# A nanobody against a Brevibacillus DUF4183 protein

One tryptophan stood out at this site, reaching from the nanobody's CDR3 loop to lie across a stretch of mostly small target residues. The target was a DUF4183 domain-containing protein from Brevibacillus, possibly just one domain of it. Every structure and every effect on binding that we will discuss came from computer prediction, and none was measured.

Target sequence: MNNRVRHYVVTRDINPKNQAGCSPLALMGPLGCPLIFPRQPSAPQSPTLLRGETFQYTAIADGVRNVYTSGDAVPQFSTSGILDPGTFTFASLFINGILQPPHSYVIQPGTLILSDVPVQGAPIIIQFVRIISQ

Starting nanobody: QVQLVETGGGLVQPGGSLRLSCTASGFTKPPLNMYWVRQAPGKGLEWLSGIYGDGNYPSYARSVKGRFTISRDNAKNTLYLQMNSLQPDDTAVYFCVKDSDGDDYWGSKDYWGQGTQVTVSS

Structure prediction before any mutation:
Amino acid sequence: MNNRVRHYVVTRDINPKNQAGCSPLALMGPLGCPLIFPRQPSAPQSPTLLRGETFQYTAIADGVRNVYTSGDAVPQFSTSGILDPGTFTFASLFINGILQPPHSYVIQPGTLILSDVPVQGAPIIIQFVRIISQ
Amino acid sequence: QVQLVETGGGLVQPGGSLRLSCTASGFTKPPLNMYWVRQAPGKGLEWLSGIYGDGNYPSYARSVKGRFTISRDNAKNTLYLQMNSLQPDDTAVYFCVKDSDGDDYWGSKDYWGQGTQVTVSS
């Protein structure tokens, strides 16, 4: 739905054979004189917070591999594996506390593919965010 | 019952080639995340290569990149490792491993084959 479209309610009761002038006393539009009642846009509502769900995957780099899976998750610091693309709205990857640009990695179901091998011991953290639309 | 079976090991001379196969059976869905490790005598496990997800991003350890090629036939549930230019330090037991592929098993690695011996000597 396009919420940026402004709507004007136009009430027409037009007979094509009777195109006289418009009469303000009739309150009905003659043919060719549409009645235009500007529809006041709804007043802005107080914003309602959307429901968001977050999930965290945490693994520890071994200094050898550039691919990590849900099986590599550290359960004490994780609330999920690596989620399937399409089940979350966006994700952020941190390696050793540093946010990674999206072009440096690929997420596939249960799988994180990195462009470089992270240093051994570096935490690999993905925060997944799912925004629930209504 | 879930099972991974490696085949194709054996004795080969230096500079030779072998192709290892790993056939998966008994899984409720086809395994997609699979990799090879090896264990040389008296040494720890060494991750060699993996193929993951849609298969577009095979990965290789530096020690085997350019000599080994991983591939997968999803219709046969079979993982392959083509090993070329083998040298005596490639002598090891080679294991096929199915890794977690989704949310079902986060926090643990799942299933290992029994291994197949590769020996490179003159």
């Amino acid at each position: 739905m396009n919420n940026r479209v402004r709507h004007y309610v136009v009430t027409r009761d037009i007979n094509p054979k009777n195109q006289a002038g418009c009469s303000p006393l009739a309150l009905m539009g003659p043919l060719g004189c549409p009645l235009i009642f500007p529809r006041q846009p709804s007043a802005p509502q107080s914003p309602t917070l959307l429901r968001g769900e977050t999930f965290q995957y945490t693994a520890i780099a071994d200094g050898v591999r550039n691919v990590y899976t849900s099986g590599d998750a550290v359960p004490q610091f994780s609330t999920s594996g690596i989620l399937d693309p399409g089940t979350f709205t966006f994700a952020s990857l941190f390696i050793n506390g540093i946010l990674q640009p999206p072009h440096s990695y690929v997420i596939q179901p249960g799988t994180l593919i990195l462009s470089d091998v992270p240093v051994q011991g570096a935490p690999i953290i993905i925060q997944f965010v799912r925004i629930i639309s209504q | 019952q879930v099972q991974l079976v490696e085949t194709g090991g054996g004795l080969v001379q230096p500079g030779g080639s072998l192709r290892l196969s790993c056939t998966a059976s008994g899984f409720t869905k086809p395994p997609l995340n699979m990799y090879w490790v090896r264990q040389a005598p008296g040494k720890g496990l060494e991750w060699l290569s993996g193929i993951y997800g849609d298969g577009n991003y095979p990965s290789y350890a530096r020690s085997v990149k350019g000599r080994f090629t991983i591939s997968r036939d999803n219709a046969k549930n079979t993982l392959y490792l083509q090993m070329n230019s083998l040298q005596p330090d490639d002598t090891a037991v080679y294991f096929c491993v199915k890794d977690s592929d989704g949310d079902d098993y986060w926090g643990s690695k799942d299933y290992w084959g029994q291994g197949t011996q590769v020996t490179v000597s003159s």

Numbering ran sequentially along each chain, without an antibody scheme. The binder's CDR2 met the target's strand residues Val67, Thr69, Thr111 and Ile113, while its CDR3 lay over a short helix beginning at Ser70 and the loop beyond. Each variant was made from, and compared with, the best design so far, which I will call the reference.

## The strand surface and the short helix

We begin with Y52V. The binder's Tyr52, in CDR2, rested against the target's Val67, Thr69 and Thr111. This mutation within the binding region was predicted to strongly disfavor binding. The valine variant could not be placed reliably on the target, perhaps because a short, branched side chain could not cover the surface that the ring had spanned.

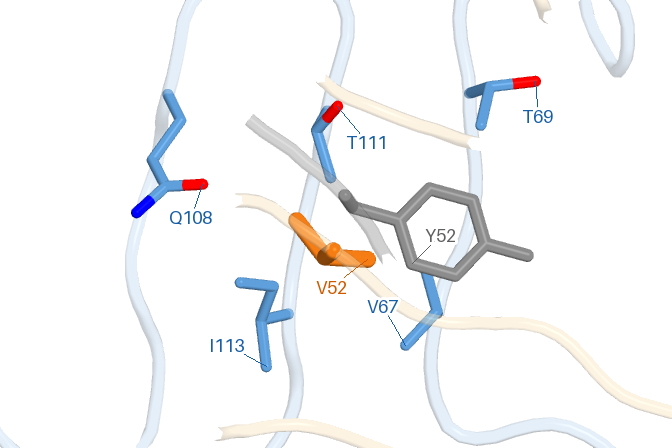
Y52V, with the old side chain in gray, the new one in orange, and target residues Val67, Thr69, Gln108, Thr111 and Ile113 in blue. Dashes in these pictures mark polar contacts in a single prediction; a bond that most other predictions lack is treated as absent in the text.

In CDR3, S108R replaced a serine that only grazed the target's Gly71. Under this mutation, predicted affinity went down sharply. No dependable binding arrangement emerged. So light a contact explained little, though there may have been no room for arginine beside the helix.

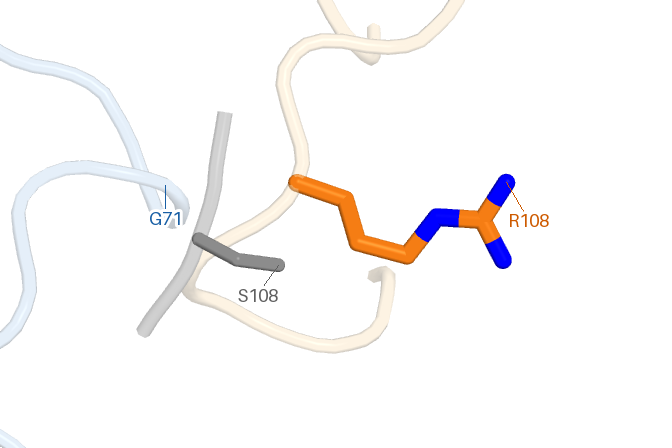
S108R beside the target's Gly71.

The next variant paired N56D in CDR2 with D110R in CDR3. Neither original residue had a lasting contact with the target. Introducing the pair raised predicted binding greatly, and both mutations were carried forward in the new reference.

The binder's Asp56 remained out of steady contact, but its Arg110 leaned on the target's Gly71 and formed a salt bridge with Asp72, despite the nearby positive charge of Arg65. Meanwhile the binder's Trp106 lost touch with the target's Ser70. Trading a negative charge for a positive one near Asp72 was the likeliest explanation, although the mutations were not tested separately.

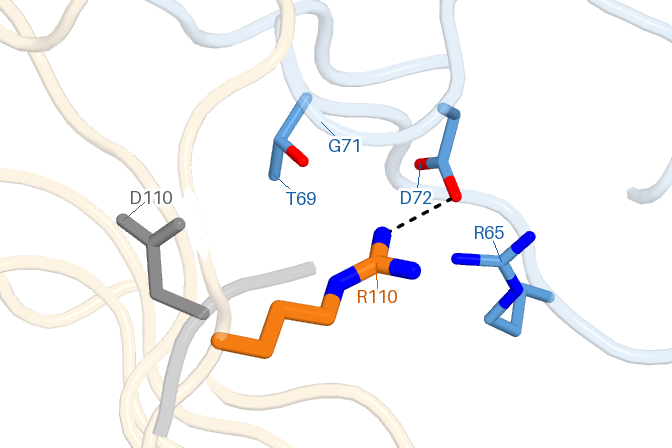
D110R with the target's Arg65, Thr69, Gly71 and Asp72.

## CDR3 along the helix and loop

Now consider D101N with W106F. The binder's Asp101 brushed the target's Pro109 and Gly110, while Trp106, our opening tryptophan, spread over Ala73, Pro75, Ser78, Thr79, Ser80 and Gly81. This pair, we should note, greatly weakened predicted affinity.

Asn101 kept the same faint contacts, and Phe106 no longer reached the target's Ala73 or Gly81. The smaller ring plausibly buried less of the loop, but removing the charge at binder position 101 could also have mattered.

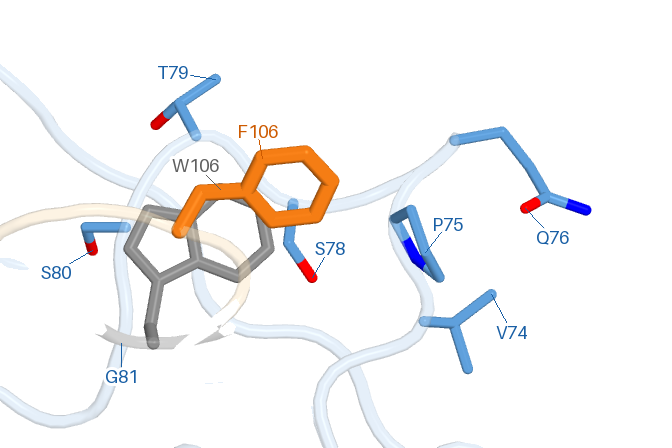
W106F against the target loop, including Pro75, Ser78, Thr79, Ser80 and Gly81.

S100R changed a CDR3 serine that, in this reference, hydrogen-bonded to the backbone of the target's Gly71. With arginine introduced, binding was expected to weaken substantially. The prediction offered no trustworthy complex. A long, charged side chain was probably hard to accommodate so close to the helix.

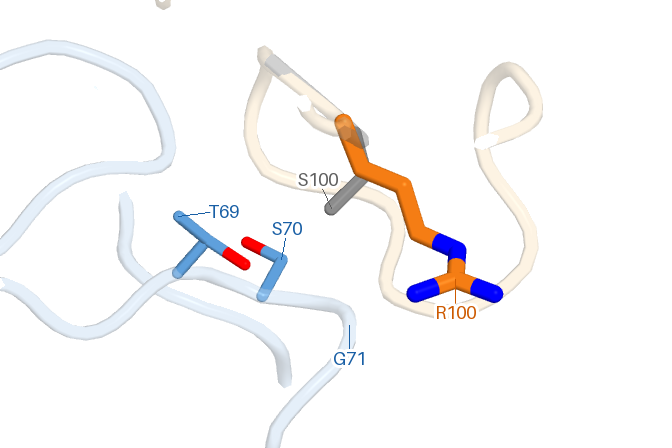
S100R beside the target's Thr69, Ser70 and Gly71.

## CDR2 over the strands

Back in CDR2, Y52I replaced the tyrosine, which now lay against the target's Val67 and Thr69. Isoleucine here strongly disfavored binding in the prediction. As with valine, the binder found no convincing placement. Hydrophobic character alone was apparently insufficient, and the tyrosine's reach, flat ring or hydroxyl may have been what suited these strands.

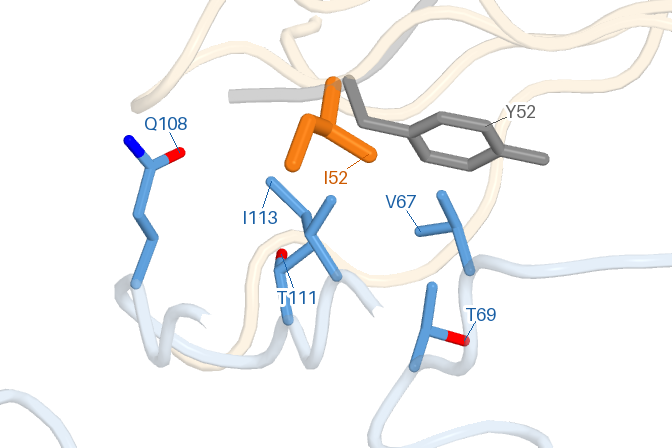
Y52I, with the variant laid onto the earlier design's pose, among the target's Val67, Thr69, Gln108, Thr111 and Ile113.

## CDR3 between the helix and the flanking loops

D101Y and W106S altered the aspartate that skimmed the target's Pro109 and Gly110, and the tryptophan that covered the loop between Ala73 and Gly81. Under these mutations, computed affinity fell steeply.

The binder's Tyr101 settled against Pro109, but Ser106 held no consistent contact. The binder shifted, its Ser100 lost the hydrogen bond to the target's Gly71, and its Asp99 moved away from Asp72. Losing the broad indole surface was a plausible cause, though the tyrosine's share could not be separated out.

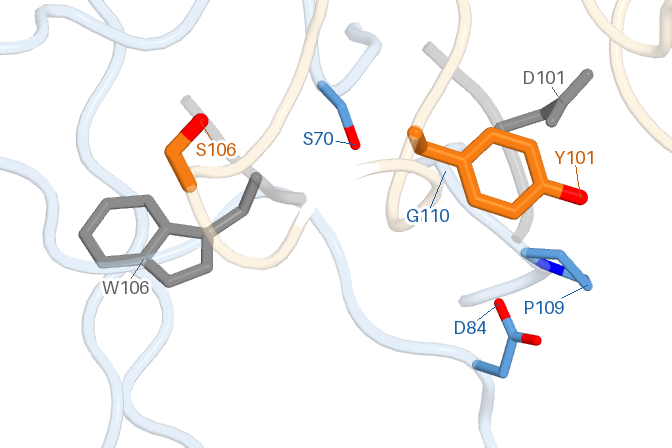
W106S and D101Y, with the old binder laid onto the new pose, near the target's Ser70, Asp84, Pro109 and Gly110.

S100L again replaced the serine that bonded to the backbone of the target's Gly71. Introducing leucine raised predicted binding by a wide margin, and this variant became the reference.

Leu100 gave up that bond and nestled against the target's Ser70 and Gly71, while the binder's Arg110 gained its own hydrogen bond to the Gly71 backbone. Glycine leaves the neighboring backbone exposed, and a moderately sized nonpolar side chain may have covered it well, without arginine's length or charge.

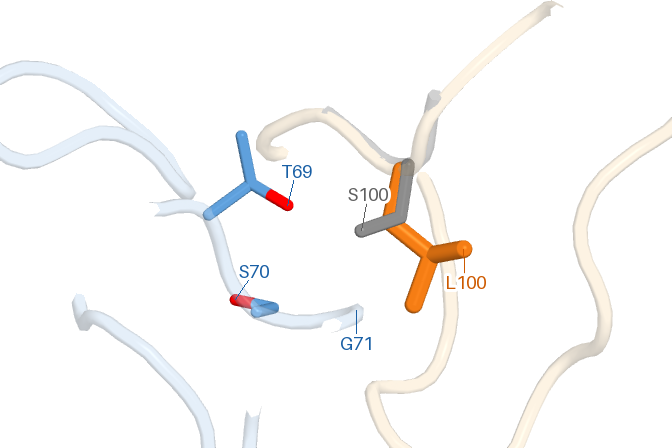
S100L with the target's Thr69, Ser70 and Gly71.

Then came G102K with R110S. The binder's Gly102 shared a backbone-to-backbone hydrogen bond with the target's Pro109, and Arg110 engaged Gly71 and Asp72, close to Arg65. The thing to note was a much weaker predicted affinity.

Lys102 merely brushed the target's Asp84, Ser110 had no stable partner, and the binder's Tyr57 lost its hydrogen bond to the target's Asn66. Both mutations removed polar interactions, so either or both could have been responsible.

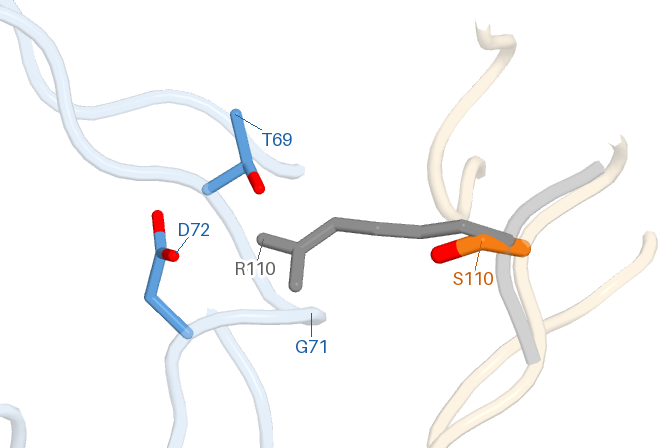
R110S near the target's Thr69, Gly71 and Asp72.

## CDR2 beside the target's Asn66

Y57L replaced a CDR2 tyrosine that hydrogen-bonded to the target's Asn66 and lay against Val67 and Ile113. With leucine in the binder, predicted binding stayed about the same, and the reference was kept. Leu57 retained only the contact with Ile113, suggesting that some nonpolar cover there was enough.

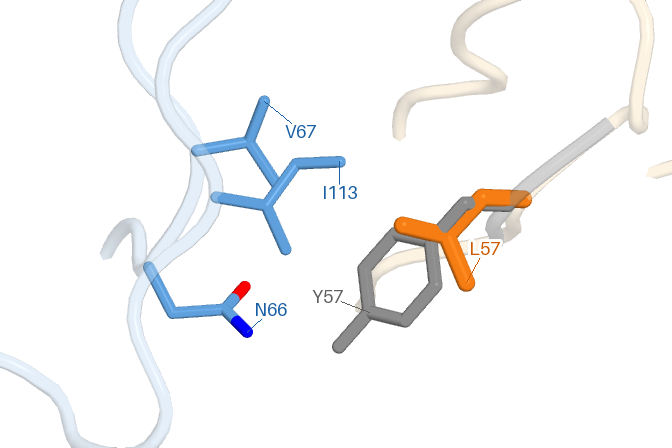
Y57L with the target's Asn66, Val67 and Ile113.

## CDR3 from the target's Ser70 to Gly81

L100V and W106R changed the leucine on the target's Ser70 and Gly71 together with the tryptophan on the adjoining loop. These mutations were predicted to heavily disfavor binding.

Val100 made no persistent contact, and Arg106 offered just a hydrogen bond to the backbone of the target's Ser78. The binder moved, and its Gly102 lost the bond to Pro109. Valine may have been too short, and arginine a poor substitute for a broad ring, but this variant could not distinguish those effects.

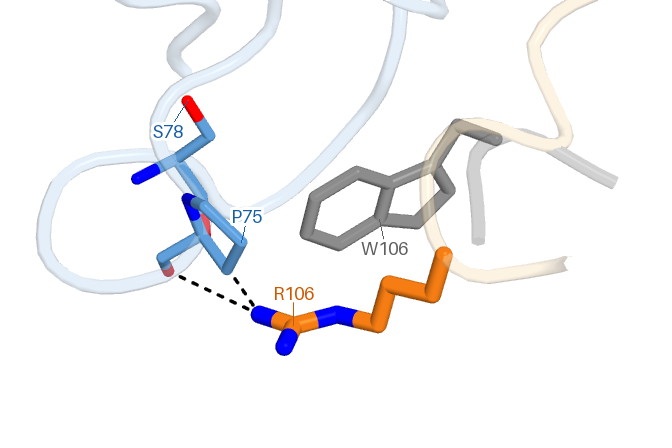
W106R, with the old binder laid onto the new pose, beside the target's Pro75 and Ser78.

## Around the target's Gln108 and Pro109

In CDR2, G55N came with Y57F. The binder's Gly55 had no regular partner, while Tyr57 touched the target's Asn66, Val67 and Ile113. Under this pair, modelled affinity held steady, and neither mutation was carried forward.

Asn55 just reached the target's Gln108. Phe57 kept the contacts with Val67 and Ile113 but lacked the hydroxyl that had bonded to Asn66. As with leucine, that bond appeared dispensable.

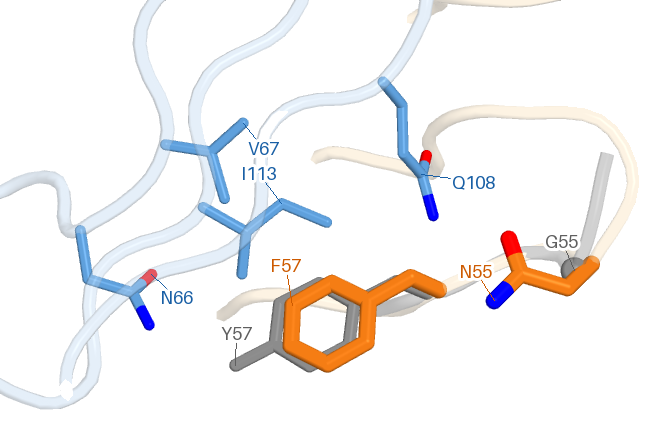
Y57F and G55N with the target's Asn66, Val67, Gln108 and Ile113.

D101Q changed only the CDR3 aspartate that lightly touched the target's Pro109 and Gly110. Introducing glutamine lowered predicted binding severely, and no reliable complex was obtained. The sparse contacts did not explain this. Aspartate's charge or short length may have helped shape CDR3, which is a reason not to blame the earlier double mutations at 101 and 106 on tryptophan loss alone.

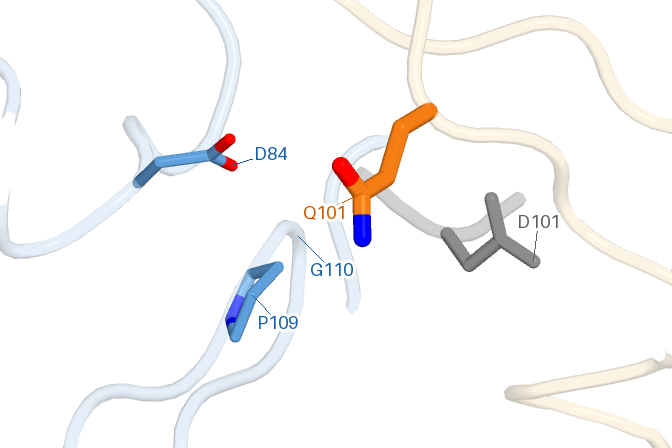
D101Q near the target's Asp84, Pro109 and Gly110.

## The helix and the neighboring strand

L100E put glutamate in place of the leucine covering the target's Ser70 and Gly71. Here we note that computed affinity weakened greatly.

Glu100 found no steady partner and the binder shifted. Its Gly102 lost the bond to the target's Pro109, Trp106 left Ala73, and Asp99 drew away from Asp72. Another carboxylate was probably unwelcome near those two aspartates, and costly to shield from water.

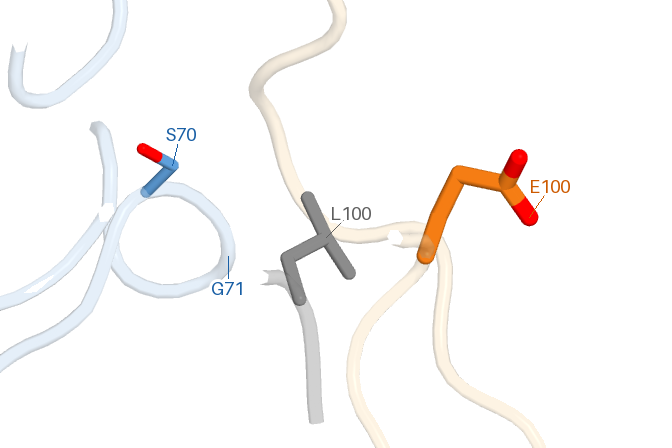
L100E beside the target's Ser70 and Gly71.

N33T with L100N changed the CDR1 asparagine that hydrogen-bonded to the target's Thr111, along with the same leucine on Ser70 and Gly71. With both introduced, binding was predicted to become far weaker. The variant had no credible placement from which to read contacts. A lost hydrogen bond, lost nonpolar cover, or both could have accounted for it.

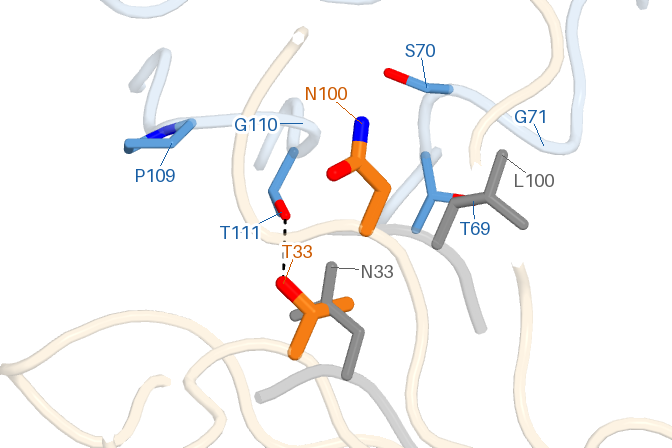
L100N and N33T with the target's Thr69, Ser70, Gly71, Pro109, Gly110 and Thr111.

## The whole interface

The best design overall carried N56D, S100L and D110R. It ranked far above the start in predicted binding, and its interface was modelled with confidence.

Final sequence: QVQLVETGGGLVQPGGSLRLSCTASGFTKPPLNMYWVRQAPGKGLEWLSGIYGDGDYPSYARSVKGRFTISRDNAKNTLYLQMNSLQPDDTAVYFCVKDLDGDDYWGSKRYWGQGTQVTVSS

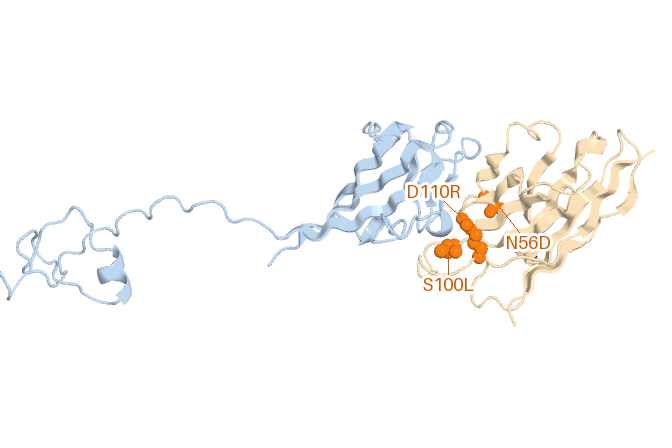
The whole final complex, with the target in pale blue, the binder in pale orange, and side chains that differ from the start as orange spheres.

So what did this target want from a binder? The predictions favored tyrosine at binder position 52 over the target's Val67 and Thr69, leucine at 100 against Ser70 and Gly71, and aspartate at 101 despite its faint contacts. On the evidence of paired mutations only, they also favored tryptophan at 106 across the loop, arginine at 110 facing the target's Asp72, and keeping the binder's hydrogen-bonding Gly102 and Asn33. Position 57 was more forgiving, accepting aromatic or aliphatic cover for the target's Ile113.

The predictions argued against valine or isoleucine at binder position 52, a charge of either sign at 100, glutamine at 101, arginine at 108 and, less certainly, giving up the broad ring at 106.